# Minibinder variants against a Cyclonatronum tetratricopeptide repeat protein

The target was a tetratricopeptide repeat-containing protein from Cyclonatronum.

Target sequence: MTELKKHLLKLSEEIVINSDRLDEIEFEEQSSERFEIFRSLRSIGDELLELIENANPDADDRAFAQFALGSVCALLGYYDKAEAAYDEALAHWPDHVGILNEATDVLVELGYFQKAKRFIQRSIKHGGETPDMLYNLASVTAHIGDTAEARIILINTLAKFPHDAGCRALLEELDKASSVN

Starting minibinder: MRRRWRRSSGSDVGGGRLSRAERRERAAEILSYLSIAREALENDDDDFFYILPAAFYYLRSKNFRLIISLRR

This is the structural model for those sequences.
């Protein structure tokens, strides 16, 4: 096992552990634990940057490190940096559904809804038409202002998944918003 | 300071938001995928790259919907 791949795996494990710890912390507990988790995430990010810039990784390892860096930046709220890192990973794996989905979350945080829509469409093309992803497509499409398109997406989704409560609720919300001028 | 993005629960399986226990189970499952990737690398298995991206895909896509306000 190469030392670089071992290091990337270790850092990835630490990212997951810290993400889980963040999810467990109640918002109202502004504790030293939250501060320590962010310190750990920053340290992981610094190690990933060092590997990308100075360890001369091959293209696969560099893309791996960029994907991991994107995850760290997103957890820290550095959304501009997260987007840049995910775009670098997607340059190597352009149709990777996992990276597309992670990047979509960041694009929504940044307000880049047209790019988010394109990533959702690409993720559906390569990962399939799940109710969750069709809901996401409709939701972003509606937010952009393309309400007629979003409505069509939801109607078609409900034809395939008639008991999806989220898609039904979103369709009802779109109909309510259009009822009076 | 708040994110506009909120995670919603899976709508087709049981309603409601993911519990703390369900979030822990997802994290443990991802760590098991990373453990598989580590074992594959130790045995010179060339599948390493596909395992890690699949773990992140599994976490993000399984029980996650975008919550985007329709209001500006």
């Amino acid at each position: 096992m190469t030392e670089l791949k071992k290091h990337l795996l270790k850092l990835s494990e630490e990212i997951v552990i810290n993400s889980d710890r963040l999810d467990e912390i109640e918002f109202e507990e502004q504790s030293s634990e939250r501060f320590e988790i962010f310190r750990s995430l920053r340290s992981i990010g610094d190690e990933l940057l060092e590997l990308i810039e100075n360890a001369n990784p091959d293209a696969d390892d560099r893309a791996f490190a960029q994907f991991a860096l994107g995850s760290v930046c997103a957890l820290l709220g550095y959304y501009d940096k997260a987007e840049a890192a995910y775009d670098e990973a997607l340059a190597h794996w352009p149709d990777h559904v996992g990276i597309l989905n992670e990047a979509t979350d960041v694009l929504v945080e940044l307000g880049y809804f047209q790019k988010a829509k394109r990533f959702i469409q690409r993720s559906i093309k390569h990962g399939g038409e799940t109710p969750d992803m069709l809901y996401n497509l409709a939701s972003v499409t509606a937010h952009i202002g393309d309400t007629a398109e979003a409505r069509i997406i939801l109607i078609n989704t409900l034809a395939k998944f008639p008991h999806d409560a989220g898609c039904r609720a979103l369709l009802e919300e779109l109909d309510k918003a259009s009822s009076v001028n | 300071m708040r994110r506009r993005w909120r995670r919603s629960s899976g709508s087709d399986v049981g309603g409601g938001r993911l519990s703390r226990a369900e979030r822990r189970e997802r994290a443990a499952e991802i760590l098991s995928y990373l453990s598989i990737a580590r074992e594959a690398l130790e045995n010179d298995d060339d599948d390493f790259f596909y395992i890690l991206p699949a773990a992140f895909y599994y976490l993000r896509s399984k029980n996650f919907r975008l919550i985007i306000s329709l209001r500006r």

Nothing here was measured: all structures and binding effects are computational predictions.

## The binder's first helix and terminal loops

With R24K and K62R introduced into the starting design, the predicted affinity for the target held steady. In the binder's helix 1, R24 had both packed against target E24 and formed a salt bridge with it. Lysine kept the positive charge and the bridge but lost the packing. Binder loop position 62 had no lasting contact as either residue. The pose shifted, adding contacts such as binder F56 against target S12 and F64, for no net gain. The starting design remained the template, the best design so far and the parent of the next variant.

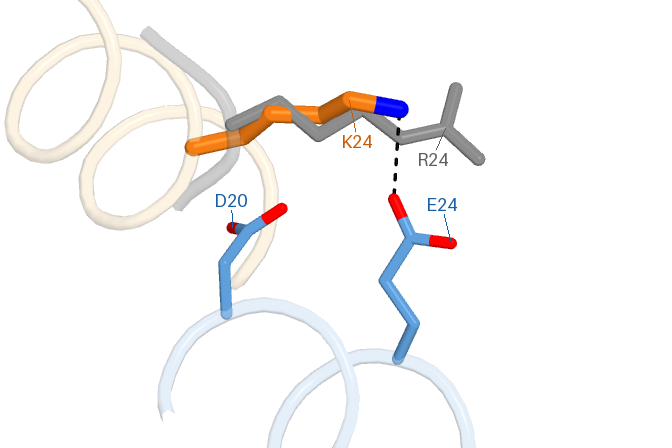
R24K near target D20 and E24, with the old side chain in gray, the new one in orange and target residues in blue. Each close-up shows one of several predicted models, with close polar atoms joined by dashes; the text follows the consensus of the predictions, so the two can differ.

The next variant carried L34K and L66T, and the outcome was a decline in predicted binding. Binder L34, in helix 1, had rested against target S12 and E13. Binder L66, in the C-terminal loop, had packed on target V108 and N136, with a backbone hydrogen bond to N136. The variant could not be placed reliably, so its contacts were unknown. Replacing either leucine with a charged or smaller polar residue may have cost hydrophobic packing. The mutations were dropped.

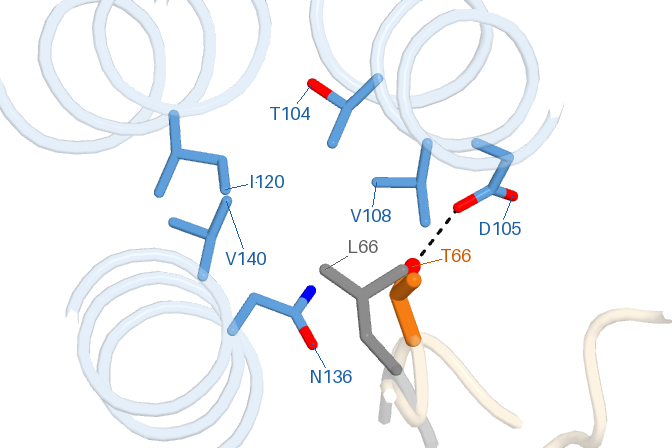
L66T, with target residues including T104, D105, V108, N136 and V140.

Swapping in R4M and I68L left an about equally good binder in the prediction. Binder R4, in the N-terminal loop, had only grazed target E109, and methionine found no regular partner. At binder position 68, leucine kept isoleucine's packing on target F113, V140 and H143 but lost V108. The pose moved, and the backbone of binder L66 gained a hydrogen bond to target S139. This largely nonpolar patch seemed to accept either isomer. The template was unchanged.

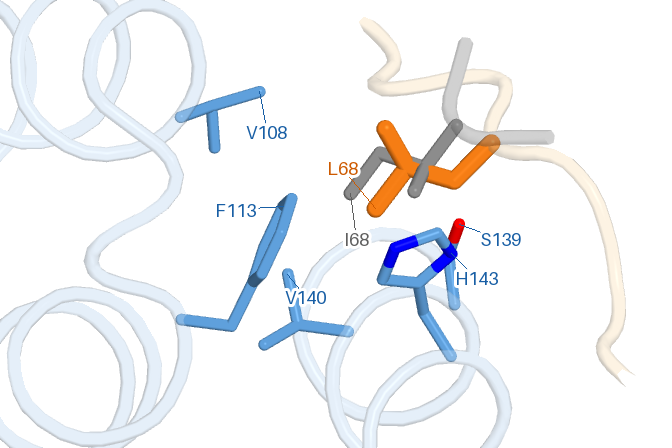
I68L among target V108, F113, S139, V140 and H143.

According to the prediction, F64G and L66R made the binder worse at holding the target. Binder F64 had only brushed target D132 and N136, whereas L66 had packed on target V108 and N136. No dependable pose emerged. Both variants that made position 66 polar had now fallen back, consistent with a need for a hydrophobic side chain beside target V108. However, each carried a second mutation, and glycine could also have made the loop too flexible. Neither mutation was kept.

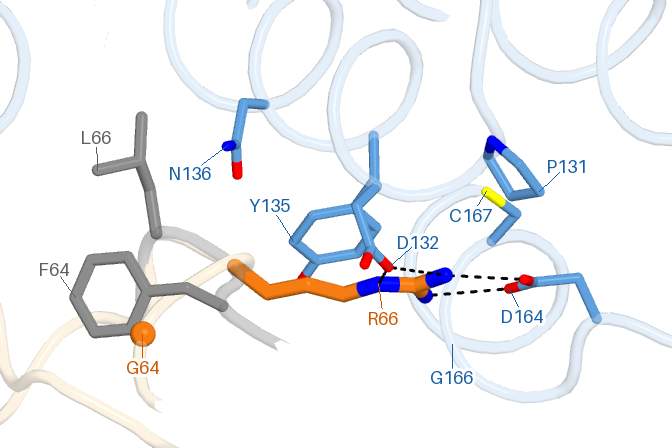
L66R and F64G, with target residues including D132, Y135, N136 and D164.

With R4Q and K62A, the modelled hold on the target was essentially unchanged. Binder Q4 lost arginine's faint contact with target E109, while A62 came just within reach of target D132. In a shifted pose, binder S61 met target N101 and binder I68 met target S139. Positions 4 and 62 each gave up a positive charge without evident cost, as might be expected of marginal contacts. The template stayed as it was.

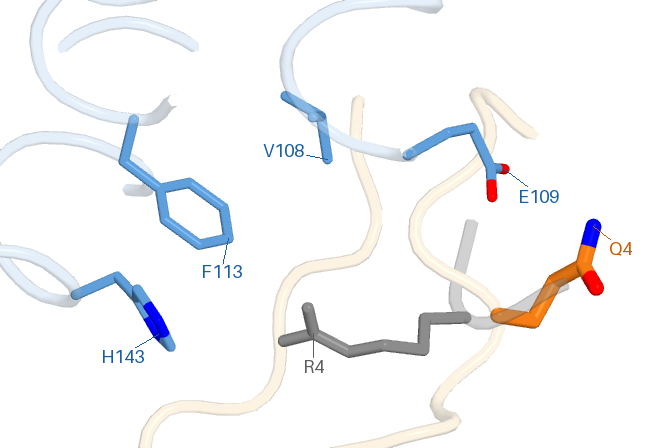
R4Q, shown with target V108, E109, F113 and H143.

With F64Q and R65N in place, the binder underperformed the template in predicted binding. Binder R65 had lain against target D132 and Y135 and formed salt bridges with target D132 and D164. The variant had no trustworthy pose, but a short, neutral asparagine could not have supplied that charge pairing. This was a plausible cause, although aromatic F64 had again been removed too. The variant was set aside.

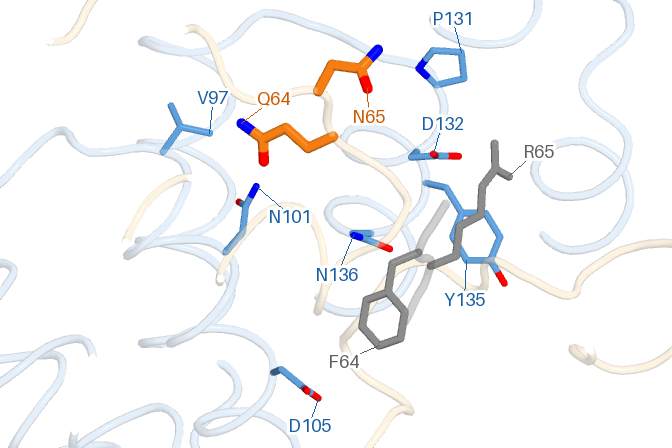
R65N and F64Q, with the variant laid onto the earlier design's pose near target D105, D132, Y135 and N136.

## The binder's second helix and flanking segments

With L59A and I68M introduced, the predicted affinity rose sharply. Binder L59, in helix 2, had made no persistent contact, but alanine packed on target V16. Binder M68 retained isoleucine's contacts with target V108, F113, V140 and H143 and added S139. The pose shifted: binder L18 gained packing and a backbone hydrogen bond with target E24, while binder R24 lost that partner. Binder R23 also came close to the like-charged target R21.

The smaller alanine may have let helix 2 settle closer, and flexible methionine may have fitted its patch better, but the two effects could not be separated. This variant became the template.

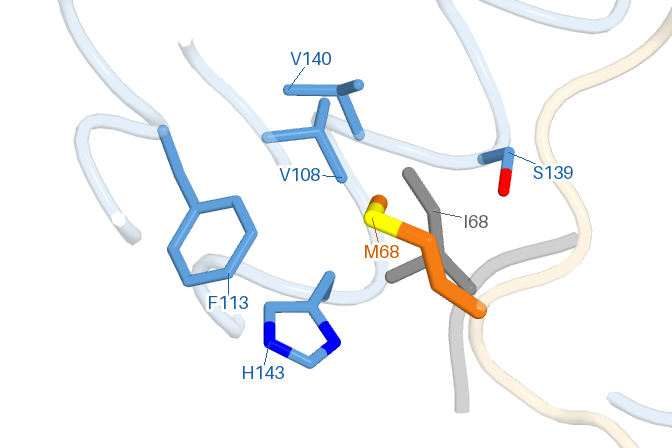
I68M beside target V108, F113, S139, V140 and H143.

The mutations W5Y and F56I came next, and the outcome was an improvement in predicted binding. Binder W5 had packed on target D105, whereas tyrosine made no sustained contact. In helix 2, binder F56 had touched target S12, I15, V16, F67 and S71. Isoleucine kept S12, V16 and F67, gave up I15 and S71, and reached target F64. Binder R60 gained packing on target L75 and E102, while binder D44 lost a salt bridge to target K5. A more compact hydrophobic residue may have seated the helix better, though W5Y could have contributed. Both mutations were carried forward in the new template.

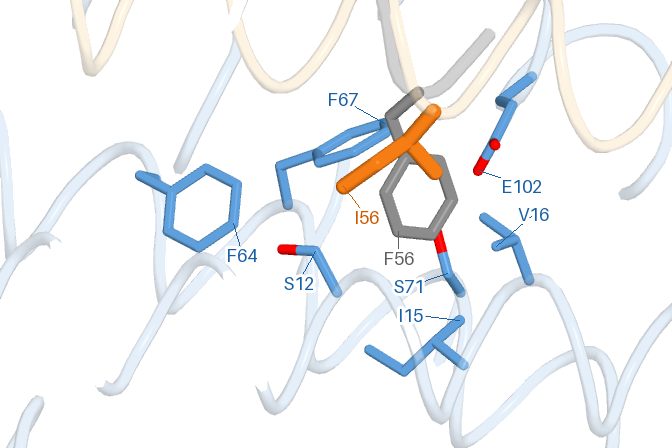
F56I, with target residues including S12, V16, F64 and F67.

Swapping in D44E and F48E left a much weaker predicted binder. Binder F48, in helix 2, had packed on target K5, and D44, in the preceding loop, had skimmed the same lysine. Despite their complementary charge, neither glutamate held a target contact. The pose changed, breaking the salt bridge from binder R17 to target E33 and the contacts of binder L18 with target E24. The phenyl ring may have mattered as a nonpolar surface for the lysine's carbon chain. The template was retained.

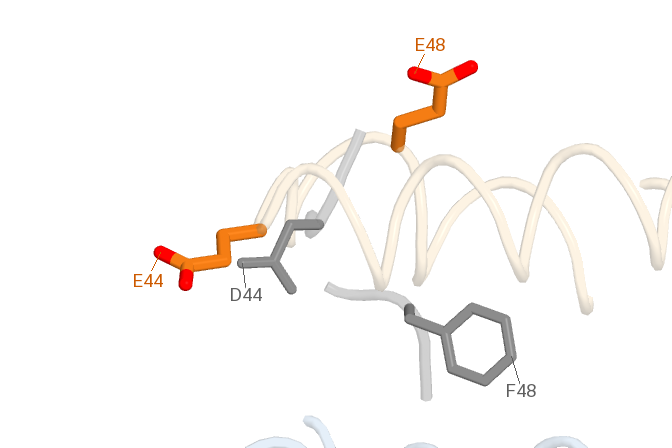
F48E and D44E, with the old binder laid onto the new pose and no target residue near enough to be drawn.

According to the prediction, D44Q and Y57K made the binder far worse at holding the target. Binder D44 had been at the fringe of target K5, whereas Y57, in helix 2, had packed on target G98, N101 and E102. The variant could not be positioned with confidence. Lysine might have been expected to suit E102, but it lacks tyrosine's broad, flat face, which may have been the greater need. Both mutations were discarded.

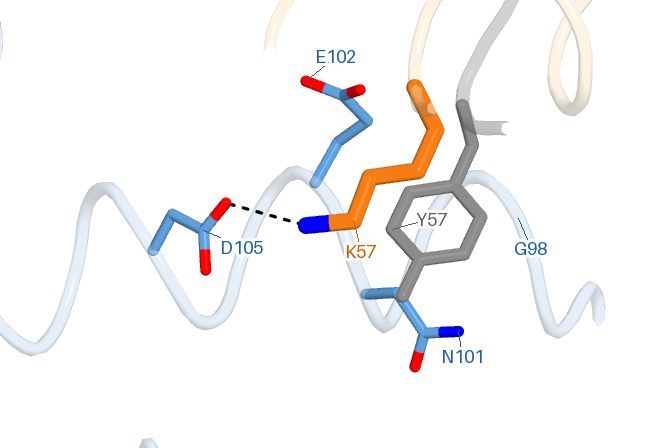
Y57K near target G98, N101, E102 and D105.

With L34I and F48Q, the modelled hold on the target loosened greatly. Binder I34 kept leucine's contact with target E13 but lost S12, and binder Q48 lost the packing on target K5. The binder repositioned, its Y50 taking up target K5 while its R17 and L18 again released target E33 and E24. The resemblance to the earlier F48E variant pointed toward the missing ring, although β-branched isoleucine may also have fitted helix 1 poorly. The template did not change.

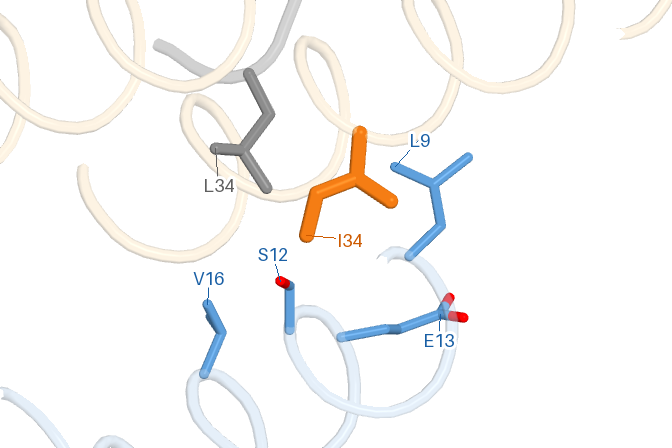
L34I, with the old binder laid onto the new pose beside target L9, S12, E13 and V16.

With Y57I and N63Y in place, the binder fell far short of the template in predicted binding. Binder I57 still touched target G98 and E102 but exchanged N101 for F67. In the loop, binder Y63 lost asparagine's slight contact with target D132. The pose shifted, and binder R17 and L18 once more lost target E33 and E24. Neither a charged nor an aliphatic residue had worked at position 57, suggesting a preference for tyrosine, though neither was tested alone. The variant was not kept.

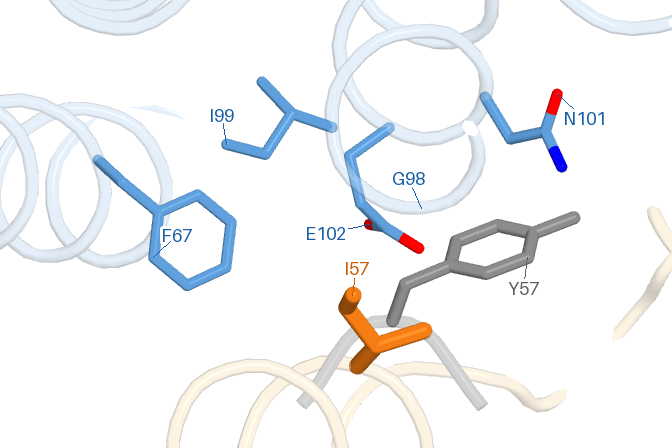
Y57I among target F67, G98, I99, N101 and E102.

With F49L and F64W introduced, the predicted affinity stayed about level. In helix 2, binder L49 preserved phenylalanine's packing on target K5, D60, D61, F64 and W93 but no longer reached M1 or L8. Binder W64 lost the contact that phenylalanine had made with target D105. Leucine apparently covered enough of the site at position 49. Position 64 seemed not to need direct contact, so any cost of the earlier glycine and glutamine may have lain in loop shape. The template stood.

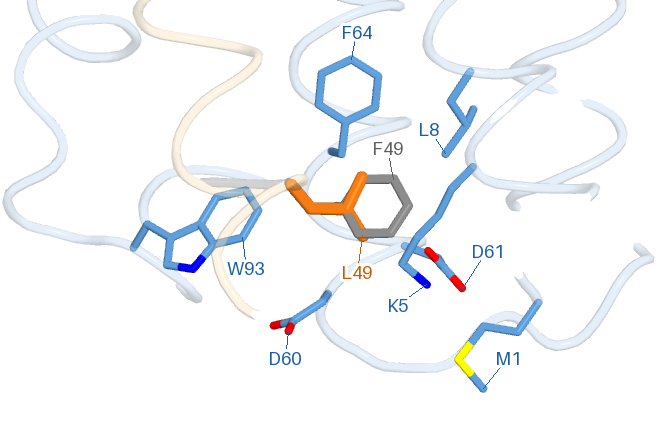
F49L, with target M1, K5, L8, D60, D61, F64 and W93.

Another variant combined R7Q and D45S, and the outcome was no appreciable change in predicted binding. Binder position 7 had no stable contact before or after. In the loop between the binder's helices, S45 replaced aspartate's glancing contact with a backbone hydrogen bond to target K5, and D44 regained its salt bridge to that lysine. Such polar contacts may add little where water competes for them. The mutations were not adopted.

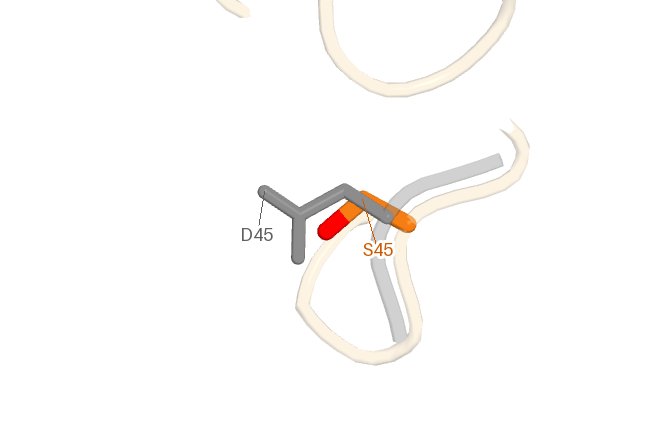
D45S, with no target residue close enough to be drawn.

Swapping in R2K and L52H left a far weaker binder in the prediction. Binder R2, near the N-terminus, had only lightly touched target Y79 and E109, and lysine preserved its charge. Binder L52, in helix 2, had packed on target L9, S12 and F64. No reliable pose was found. A polar imidazole in that mostly hydrophobic site was the likelier cause, though it was not isolated. The template was kept.

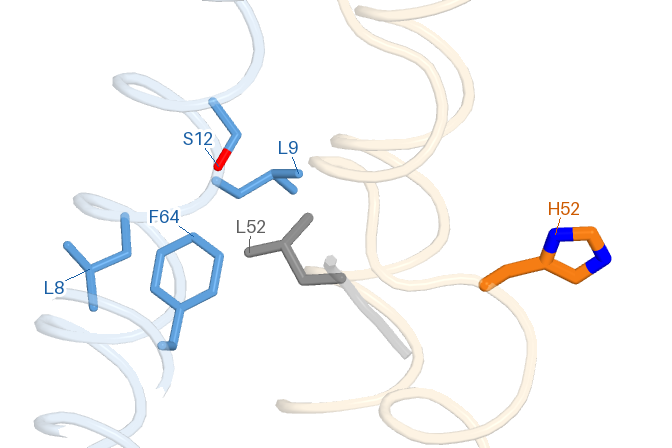
L52H, with the variant laid onto the earlier design's pose near target L8, L9, S12 and F64.

## What the target wants from a binder

The best design carried W5Y, F56I, L59A and I68M. It had a confidently modelled interface and was predicted to bind far better than the start.

Final sequence: MRRRYRRSSGSDVGGGRLSRAERRERAAEILSYLSIAREALENDDDDFFYILPAAIYYARSKNFRLIMSLRR

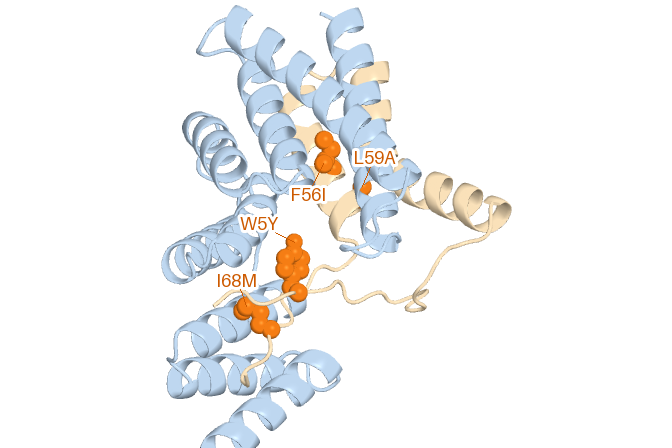
The whole final complex, with the target in pale blue, the binder in pale orange and side chains that differ from the start as orange spheres.

Because mutations came in pairs, preferences at single positions remain inferences. The predictions favored a largely hydrophobic helix 2: F48 against target K5, phenylalanine or leucine at 49 by target F64 and W93, L52 by target L9, and Y57 across target G98, N101 and E102. Compact I56 and small A59 suited the surface around target V16. In helix 1, they favored keeping L34 against target S12 and E13.

In the binder's C-terminal loop, the predictions favored R65 between target D132 and D164, hydrophobic L66 by target V108, and an aliphatic residue at 68 by target F113 and V140, with methionine in the best design. The contacts of binder R17 and L18 with target E33 and E24 accompanied the best pose, though neither residue was mutated.

Binder positions 4, 7, 45 and 62 appeared tolerant, and extra polar contacts with target K5 brought no predicted gain. The predictions argued against polar or charged replacements at binder positions 34, 48, 52 and 66, and against giving up the ring of Y57 or the charge of R65.